Side-chain swaps in a minibinder against a PAS domain-containing protein

The target is a PAS domain-containing protein from unclassified Alphaproteobacteria.

Target sequence: MADMPAQEGSVSAAVGSGTPDERRDIQLAIEHWQRNTWGPDSIPLLDTFDFAPLRERWGHWFLICGNHSIESAVFVSYGAGFAQLLGLAHEPVTDLPCIEQIPVPYRAMFSAGYNRAGSASSPVMLDGTFRFEKRVELYRAVFMPIMLQPNWSKQLIFGSFNRRELGAV

Starting binder sequence: MTEEERIELARLKKEKIRVLARLADALFGPEDNGPPTEEDKAAFWAEYDELDRQIFALEKKEAQ

Computed backbone of the complex, before any changes:
């Protein structure tokens, strides 16, 4: 039926402050992370982590590797949806710090998530708003530490990020 | 540590990231050939561990 207003498809974005589906998806990813630990207080190993259930999600995932500070951390890989959402290269540019590739308004959030997940050795969920001159975006992100090997000295942070515009204010 | 060794250390660290990206792409990417096999994972570890060994050797020399 061509009688639907095509340009007004953003009604769901104007309705929802973090729709239940978006929050449920992040919670399911955290629960999946928890099921893939090797024991209490451990974090999942990359080599044995079962990624199949996460592949069925939107392609908004990312994988970042670096020290405790995001300043020198690099993108290892990311999904096409994540790249499109942030205007990143189709293939990760691993020779440059990831923070230099992330649009300025989102950098503080990524730094906080990266640093906190690494420090806590546990998933960190961040949500809130990005305020721009003529729009507000609602965002949700999850940052989950993954370990390549026992006693690995760097951080490997797997996560997901999504945002959507709320109505004009 | 010499300038040549410093350059090699940087190259090895970059190559480690590229090896890690190949594993991550196999785990998360399209299932053209299915998930990585145990043979694929063993090949990854062989390559990654050799790079790690070389990096450790250079970093140990720097600490002396």
């Amino acid at each position: 039926m061509a009688d639907m207003p095509a340009q007004e498809g953003s009604v769901s974005a104007a309705v929802g402050s973090g729709t239940p589906d978006e929050r449920r998806d992040i919670q399911l990813a955290i629960e999946h992370w928890q099921r893939n630990t090797w024991g209490p207080d451990s974090i999942p190993l990359l080599d044995t982590f079962d990624f199949a259930p996460l592949r069925e999600r939107w392609g908004h995932w990312f994988l970042i590797c670096g020290n405790h500070s995001i300043e020198s951390a690099v993108f290892v890989s990311y999904g096409a949806g994540f790249a499109q959402l942030l205007g990143l290269a189709h293939e990760p540019v691993t020779d440059l710090p990831c923070i230099e590739q992330i649009p300025v308004p989102y950098r503080a959030m990524f730094s906080a998530g990266y640093n906190r997940a690494g420090s806590a050795s546990s998933p960190v969920m961040l949500d809130g708003t990005f305020r721009f001159e003529k729009r507000v975006e609602l965002y949700r992100a999850v940052f989950m530490p993954i370990m390549l090997q026992p006693n690995w000295s760097k951080q490997l942070i797997f996560g997901s990020f999504n945002r959507r515009e709320l109505g004009a204010v | 540590m010499t300038e040549e060794e410093r350059i090699e250390l940087a190259r090895l660290k970059k190559e480690k990231i590229r090896v890690l990206a190949r594993l991550a792409d196999a785990l998360f990417g399209p299932e053209d050939n299915g998930p990585p096999t145990e043979e694929d994972k063993a090949a990854f570890w062989a390559e990654y561990d050799e790079l790690d060994r070389q990096i450790f050797a250079l970093e140990k020399k720097e600490a002396q």

Every structure and binding outcome here is a computational estimate, and none has been measured.

Round 1 puts histidine in place of Trp45, on the binder's second helix. The tryptophan hydrogen-bonds to the target's Asp47 and rests against it, Leu148 and Gln149. Is this variant an improvement over the starting design?

Prediction: Yes, an improvement. Histidine keeps the contacts with Asp47 and Leu148 and adds a hydrogen bond to Gln149, while binder Leu20 now reaches Leu148 too. A compact, polar ring probably suits this partly polar patch. The variant becomes the parent, the best design so far, on which further swaps are made.

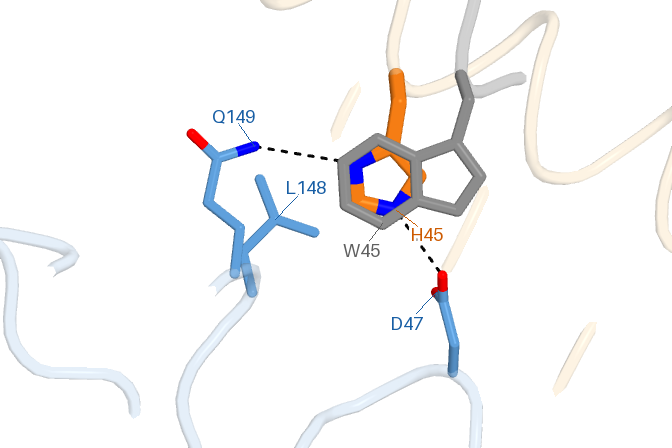
Histidine (orange) in place of Trp45 (gray), with the target's Asp47, Leu148 and Gln149 (blue). These views use one predicted model apiece and draw its polar contacts as dashes; the discussion ignores those that don't recur across predictions.

Round 2 puts arginine in place of both His45 and Gln64. The histidine bonds to the target's Asp47 and Gln149, while the glutamine, at the binder's tail, has no lasting partner. Should we expect these swaps to leave binding intact, or change it?

Prediction: Change it, much for the worse. The binder can no longer be placed reliably on the target. A long, charged side chain may fit poorly at position 45, though neither swap is tested alone. The parent stays.

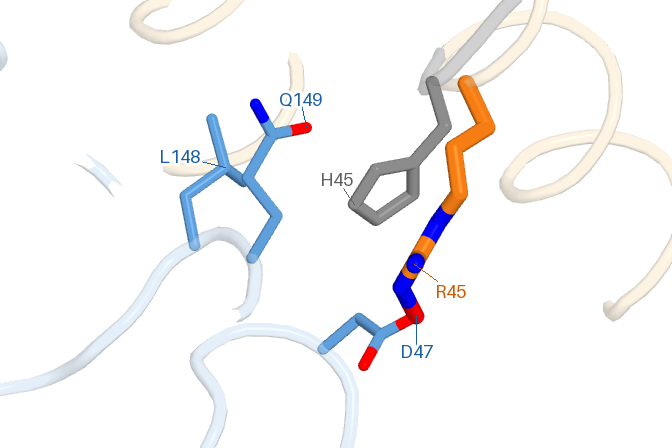
Arginine in place of His45, with the target's Asp47, Leu148 and Gln149.

Round 3 tries isoleucine in place of Phe28, which ends the binder's first helix and lies against the target's Leu46, Phe51, Trp61 and Phe158. Is this variant a stronger binder than the parent?

Prediction: Yes, stronger. Isoleucine retains Phe51 and Trp61, and its backbone hydrogen-bonds to target Arg55, a bond that binder Gly29 gives up. This aromatic patch may accommodate a smaller hydrophobic side chain more comfortably than another ring. Ile28 is carried forward.

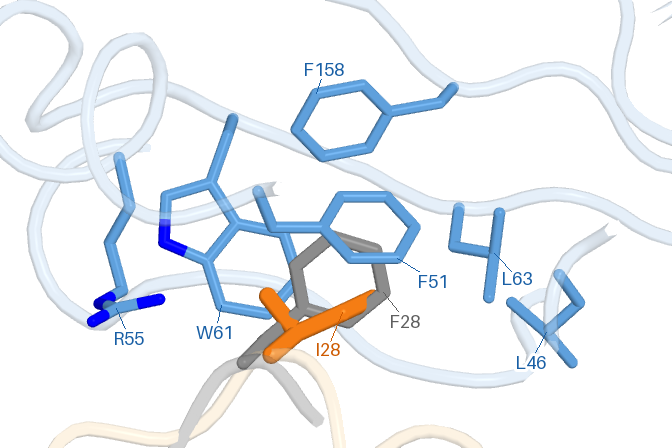
Isoleucine in place of Phe28, with the target's Leu46, Phe51, Arg55, Trp61, Leu63 and Phe158.

Round 4 puts leucine in place of Tyr48 and histidine in place of Asp49, both on the binder's second helix. The tyrosine leans on target Leu148 and hydrogen-bonds to target Trp152, and the aspartate bonds to target Gln149. Is the pair likely to make the binder stickier?

Prediction: No, likely less sticky. Leucine still meets Leu148, but histidine finds no regular partner, and both hydrogen bonds disappear. Binder Lys16 comes to rest on Trp152, apparently without making up the loss. Either swap could be responsible, and neither is kept.

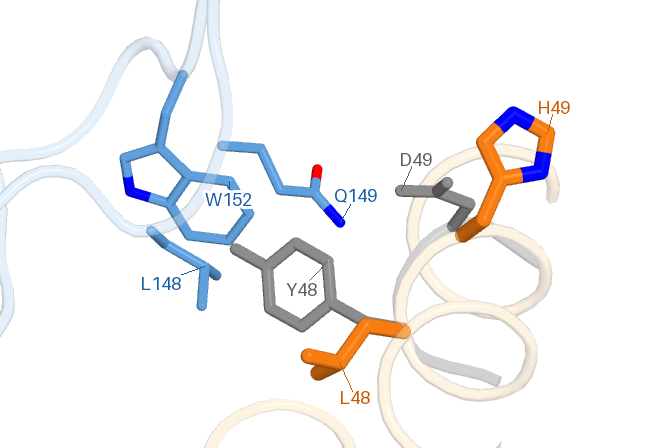
Leucine in place of Tyr48 and histidine in place of Asp49, with the target's Leu148, Gln149 and Trp152.

Round 5 puts tryptophan back in place of His45, which contacts the target's Asp47, Leu148 and Gln149. With Ile28 now in the binder, is binding diminished by this swap?

Prediction: Yes, diminished. Tryptophan touches Gln149 without bonding to it. Binder Leu20 also loses target Leu148, binder Leu23 loses target Leu46, and binder Tyr48 loses its bond to target Trp152. The bulkier ring seems to disturb the fit beyond its own site, and His45 stays.

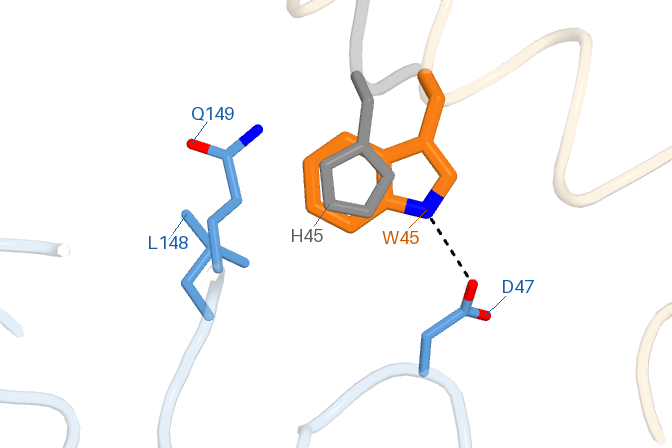
Tryptophan in place of His45, with the target's Asp47, Leu148 and Gln149.

Round 6 puts lysine in place of Leu20 and alanine in place of Ile28, on the binder's first helix. The leucine covers the target's Cys65, Val76 and Leu148, and the isoleucine meets its Phe51, Trp61 and Arg55. May I ask whether this is bad news for binding?

Prediction: Yes, very bad news. The binder sits differently, with lysine along the target's Val74, Val76 and Thr94 and bonded to the backbone of its Phe75. Alanine only grazes target Asn67 and Ser72. Charging one hydrophobic anchor while trimming another plausibly undoes the original fit. Both swaps are dropped.

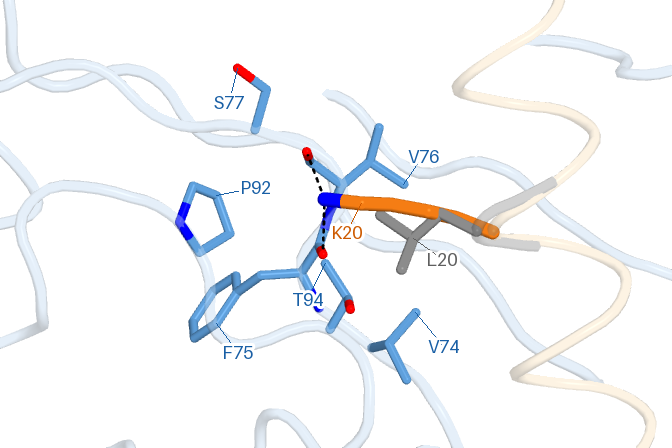
Lysine in place of Leu20, with the old binder laid onto the new pose beside target residues including Val74, Phe75, Val76 and Thr94.

Round 7 tries serine in place of Ile17, a residue of the binder's first helix that nestles against the target's Val74 and Thr94. Is this an improvement over the parent?

Prediction: No, it's a long step backward. No dependable bound arrangement emerges. Since this swap comes alone, it suggests that Ile17 is an anchor whose nonpolar bulk a small, polar serine cannot replace. The parent stands.

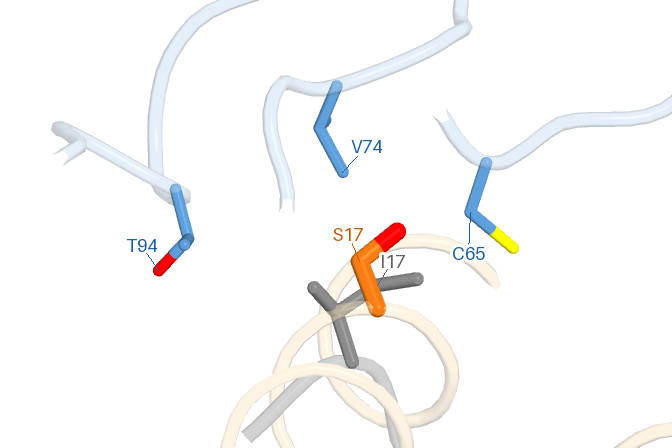
Serine in place of Ile17, with the target's Cys65, Val74 and Thr94.

Round 8 combines asparagine in place of Ile17 with phenylalanine in place of Leu27, farther along the same helix. The isoleucine touches target Val74 and Thr94, and the leucine target Leu46 and Phe51. Should we expect binding to stay intact, or change?

Prediction: Change, and greatly for the worse. The model cannot say with confidence where the binder sits. A polar amide at position 17 could be enough to explain that, as with serine, so the phenylalanine's share is unknown. Neither is retained.

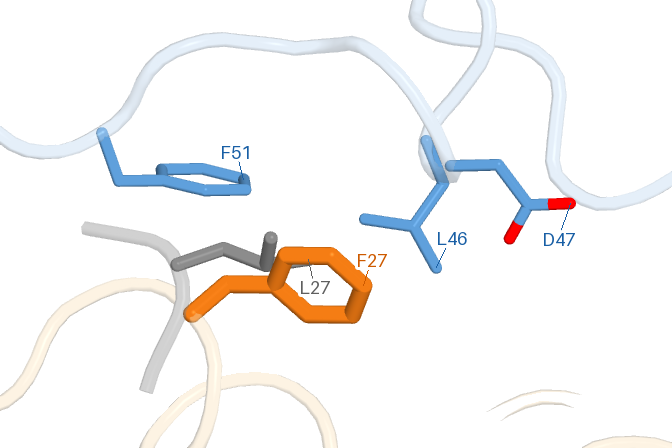
Phenylalanine in place of Leu27, with the target's Leu46, Asp47 and Phe51.

Round 9 pairs phenylalanine in place of Leu27 with arginine in place of Ile28. Between them, the old side chains cover the target's Leu46, Phe51 and Trp61. Is this variant a stronger binder than the parent?

Prediction: No, far weaker. Its placement is too uncertain to give new contacts. Burying arginine's charge among aromatic rings would probably be costly, and phenylalanine may add crowding, but the effects cannot be separated. The parent is unchanged.

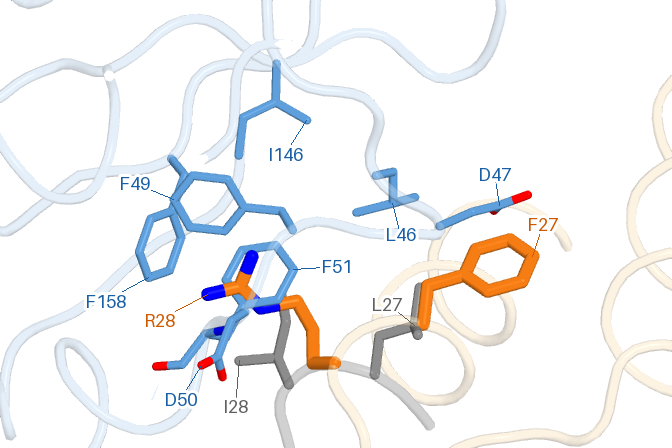
Phenylalanine in place of Leu27 and arginine in place of Ile28, laid onto the earlier pose beside target residues including Leu46, Phe51 and Phe158.

Round 10 puts arginine in place of Ile17 and valine in place of Leu23, also on the binder's first helix. The isoleucine meets target Val74 and Thr94, and the leucine meets target Leu46. Are these swaps likely to make the binder stickier?

Prediction: No, likely far less sticky. Again there is no trustworthy model of the complex. Arginine has bulk but carries a charge, so the result fits a need for nonpolar packing at position 17, although the shorter valine may contribute. Both are set aside.

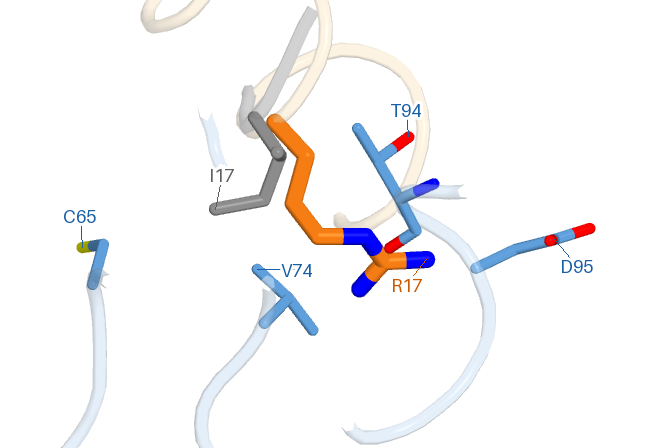
Arginine in place of Ile17, laid onto the earlier pose beside the target's Cys65, Val74, Thr94 and Asp95.

Round 11 tries glycine in place of Ala21, which sits in the binder's first helix against target Val76. Is binding diminished in this variant?

Prediction: No, it is essentially undiminished. Glycine only brushes Val76, which suggests that alanine's methyl group contributes little. With no clear gain, the parent keeps Ala21.

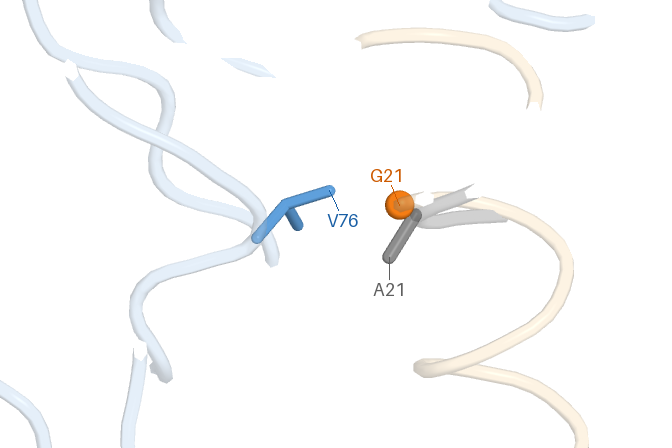
Glycine in place of Ala21, with the target's Val76.

Round 12 puts leucine in place of Asp25, which reaches from the binder's first helix to hydrogen-bond with target Ser77. Would you say this is bad news for binding?

Prediction: Yes, it's bad news. Leucine settles on target Val76, and the binder shifts. Its Ile17 trades target Thr94 for Gly66 and Ser72, its Leu20 trades target Val76 for Gln155, and its Lys14 leaves target Asp95. The bond to Ser77, which a leucine side chain cannot make, may keep the helix aligned. Asp25 stays.

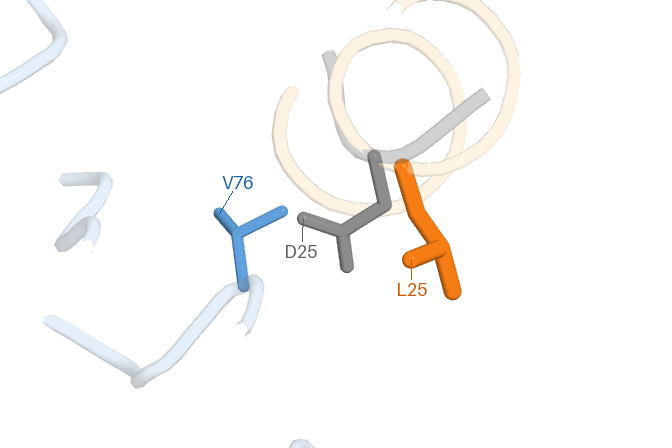
Leucine in place of Asp25, with the old binder laid onto the new pose beside the target's Val76.

Round 13 puts valine in place of Lys14 and arginine in place of Lys16, both on the binder's first helix. Lys14 lies against target Asp95 and forms a salt bridge with it, while Lys16 makes no consistent contact. Is this variant an improvement over the parent?

Prediction: Yes, an improvement. Valine touches Asp95 without the salt bridge, arginine sits near the similarly charged target Lys154, and binder Ile17 gains target Cys65. That extra packing may help, but the charge changes look unfavorable, so the contacts do not fully explain the gain. Both swaps join the parent.

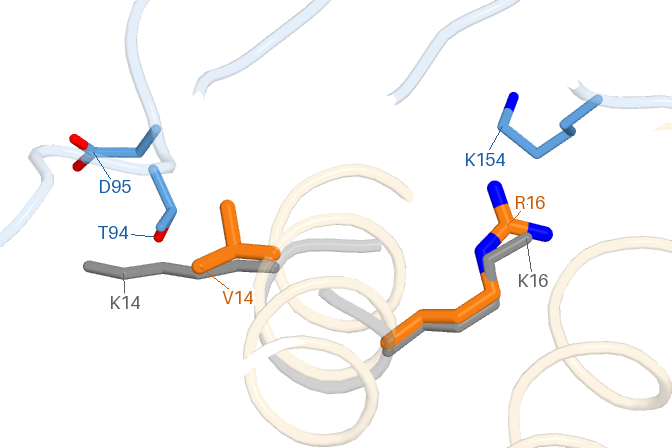
Valine in place of Lys14 and arginine in place of Lys16, with the target's Thr94, Asp95 and Lys154.

Round 14 tries tyrosine in place of His45, which in this parent hydrogen-bonds to target Asp47 and rests against it and Leu148. Should we expect the swap to leave binding intact, or change it?

Prediction: Change it, for the worse. Tyrosine keeps those contacts and even adds a hydrogen bond to the backbone of Leu148, so the contacts do not account for the decline. As with tryptophan, the ring may simply be too large. His45 remains.

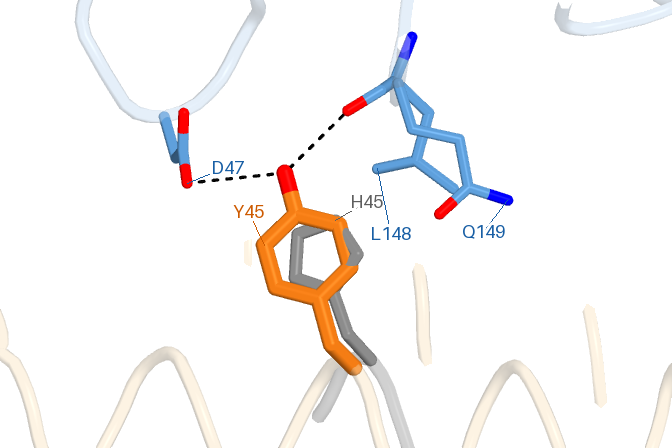
Tyrosine in place of His45, with the target's Asp47, Leu148 and Gln149.

Round 15 puts glutamate in place of Gly29 and isoleucine in place of Tyr48. The glycine, in the loop between the binder's helices, has no stable contact, while the tyrosine lies against target Leu148 and Trp152 and hydrogen-bonds to the latter. Is this variant a stronger binder than the parent?

Prediction: Yes, stronger. Glutamate lies along target Arg55 and Trp61 and hydrogen-bonds to that tryptophan, and isoleucine keeps only Leu148. Binder residues Ile17, Ile28 and His45 also gain the target's Val76, Phe158 and Gln149, respectively. The loop's new grip is a plausible cause, but neither swap can be credited alone. Both are carried forward.

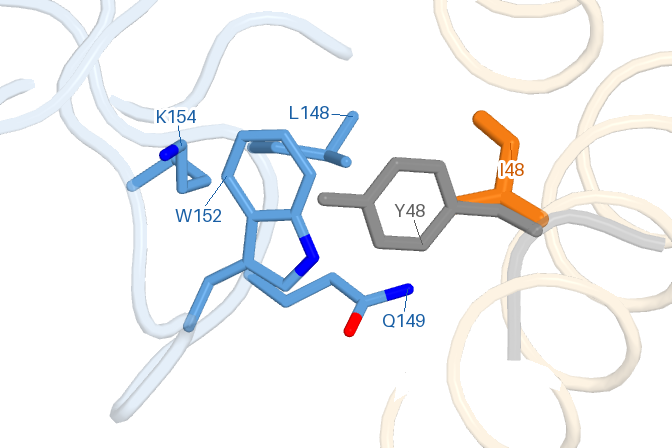
Isoleucine in place of Tyr48, with the target's Leu148, Gln149, Trp152 and Lys154.

Round 16 returns to glycine in place of Ala21, which still rests on target Val76 in the new parent. Is the swap likely to make this binder stickier?

Prediction: No, likely about unchanged. Contact with Val76 again becomes faint, and the methyl group seems dispensable in this setting too. The parent keeps its alanine.

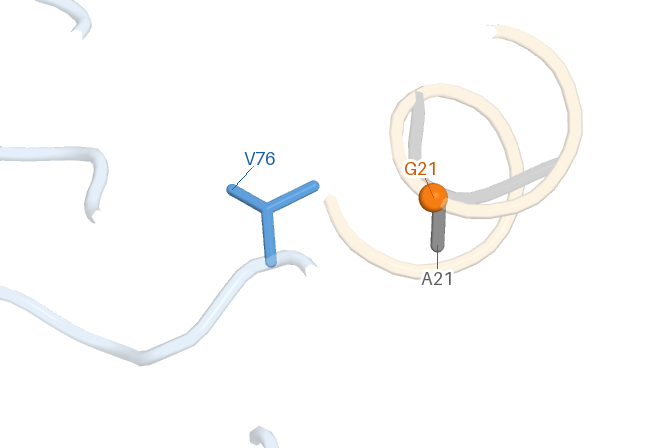
Glycine in place of Ala21, beside the target's Val76.

Round 17 puts glutamate in place of Leu20, which contacts the target's Cys65, Val76 and Leu148. Is binding diminished in this variant?

Prediction: Yes, greatly diminished. Glutamate retains only Leu148, and the binder slides. Its Val14 leaves target Asp95, its Arg18 bonds to that residue's backbone, and its Ile17 moves from target Cys65 to Gly66 and Ser72. This nonpolar surface probably resists a buried charge, which would fit the earlier lysine variant too. Leu20 stays.

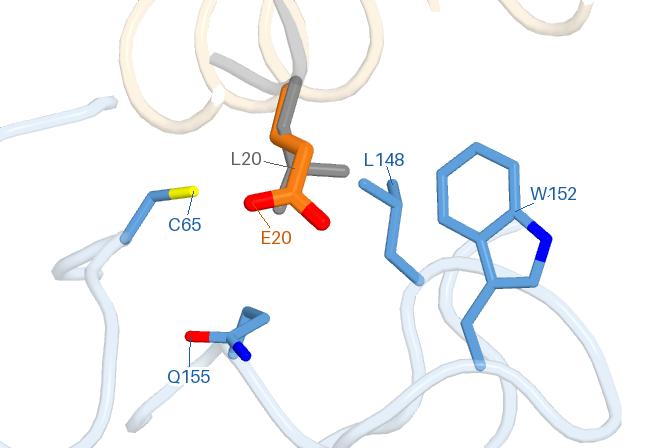
Glutamate in place of Leu20, with the old binder laid onto the new pose beside the target's Cys65, Leu148, Trp152 and Gln155.

The best design overall is the parent from round 15, which differs from the start by Val14, Arg16, Ile28, Glu29, His45 and Ile48. It is predicted to bind far better than the starting design, and its interface is modelled with confidence.

Final binder sequence: MTEEERIELARLKVERIRVLARLADALIEPEDNGPPTEEDKAAFHAEIDELDRQIFALEKKEAQ

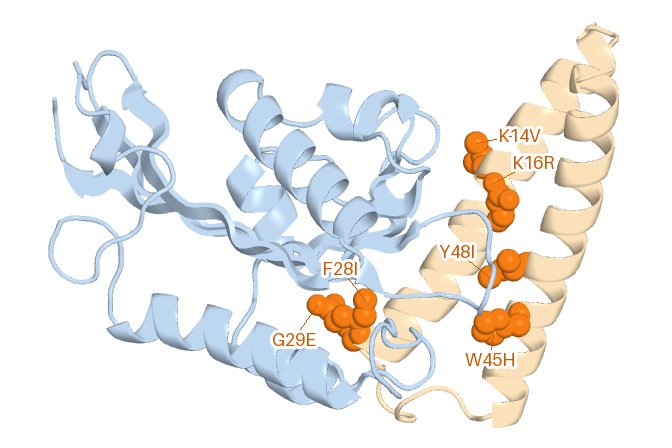
The whole final complex, with the target pale blue, the binder pale orange and the side chains that differ from the start as orange spheres.

So what does this target want from a binder? The predictions favor a helix with an aliphatic face. Binder Ile17 and Leu20 cover the target's strands around Cys65, Val74 and Val76, while binder Leu23, Leu27 and Ile28 cover the target patch of Leu46, Phe51, Trp61 and Phe158. At position 28, isoleucine is preferred to phenylalanine, and position 21 accepts alanine or glycine.

Around that face, the predictions favor well-placed polar groups: binder Asp25 facing target Ser77, and a compact histidine at position 45 between target Asp47 and Gln149. The binder's Val14 with Arg16, and its Glu29 with Ile48, are supported only as pairs.

The predictions argue against polar or charged side chains at binder position 17, a charge at 20, leucine at 25 and larger rings at 45. Alanine or arginine at 28 and arginine at 45 also look risky, though each appears only alongside another swap.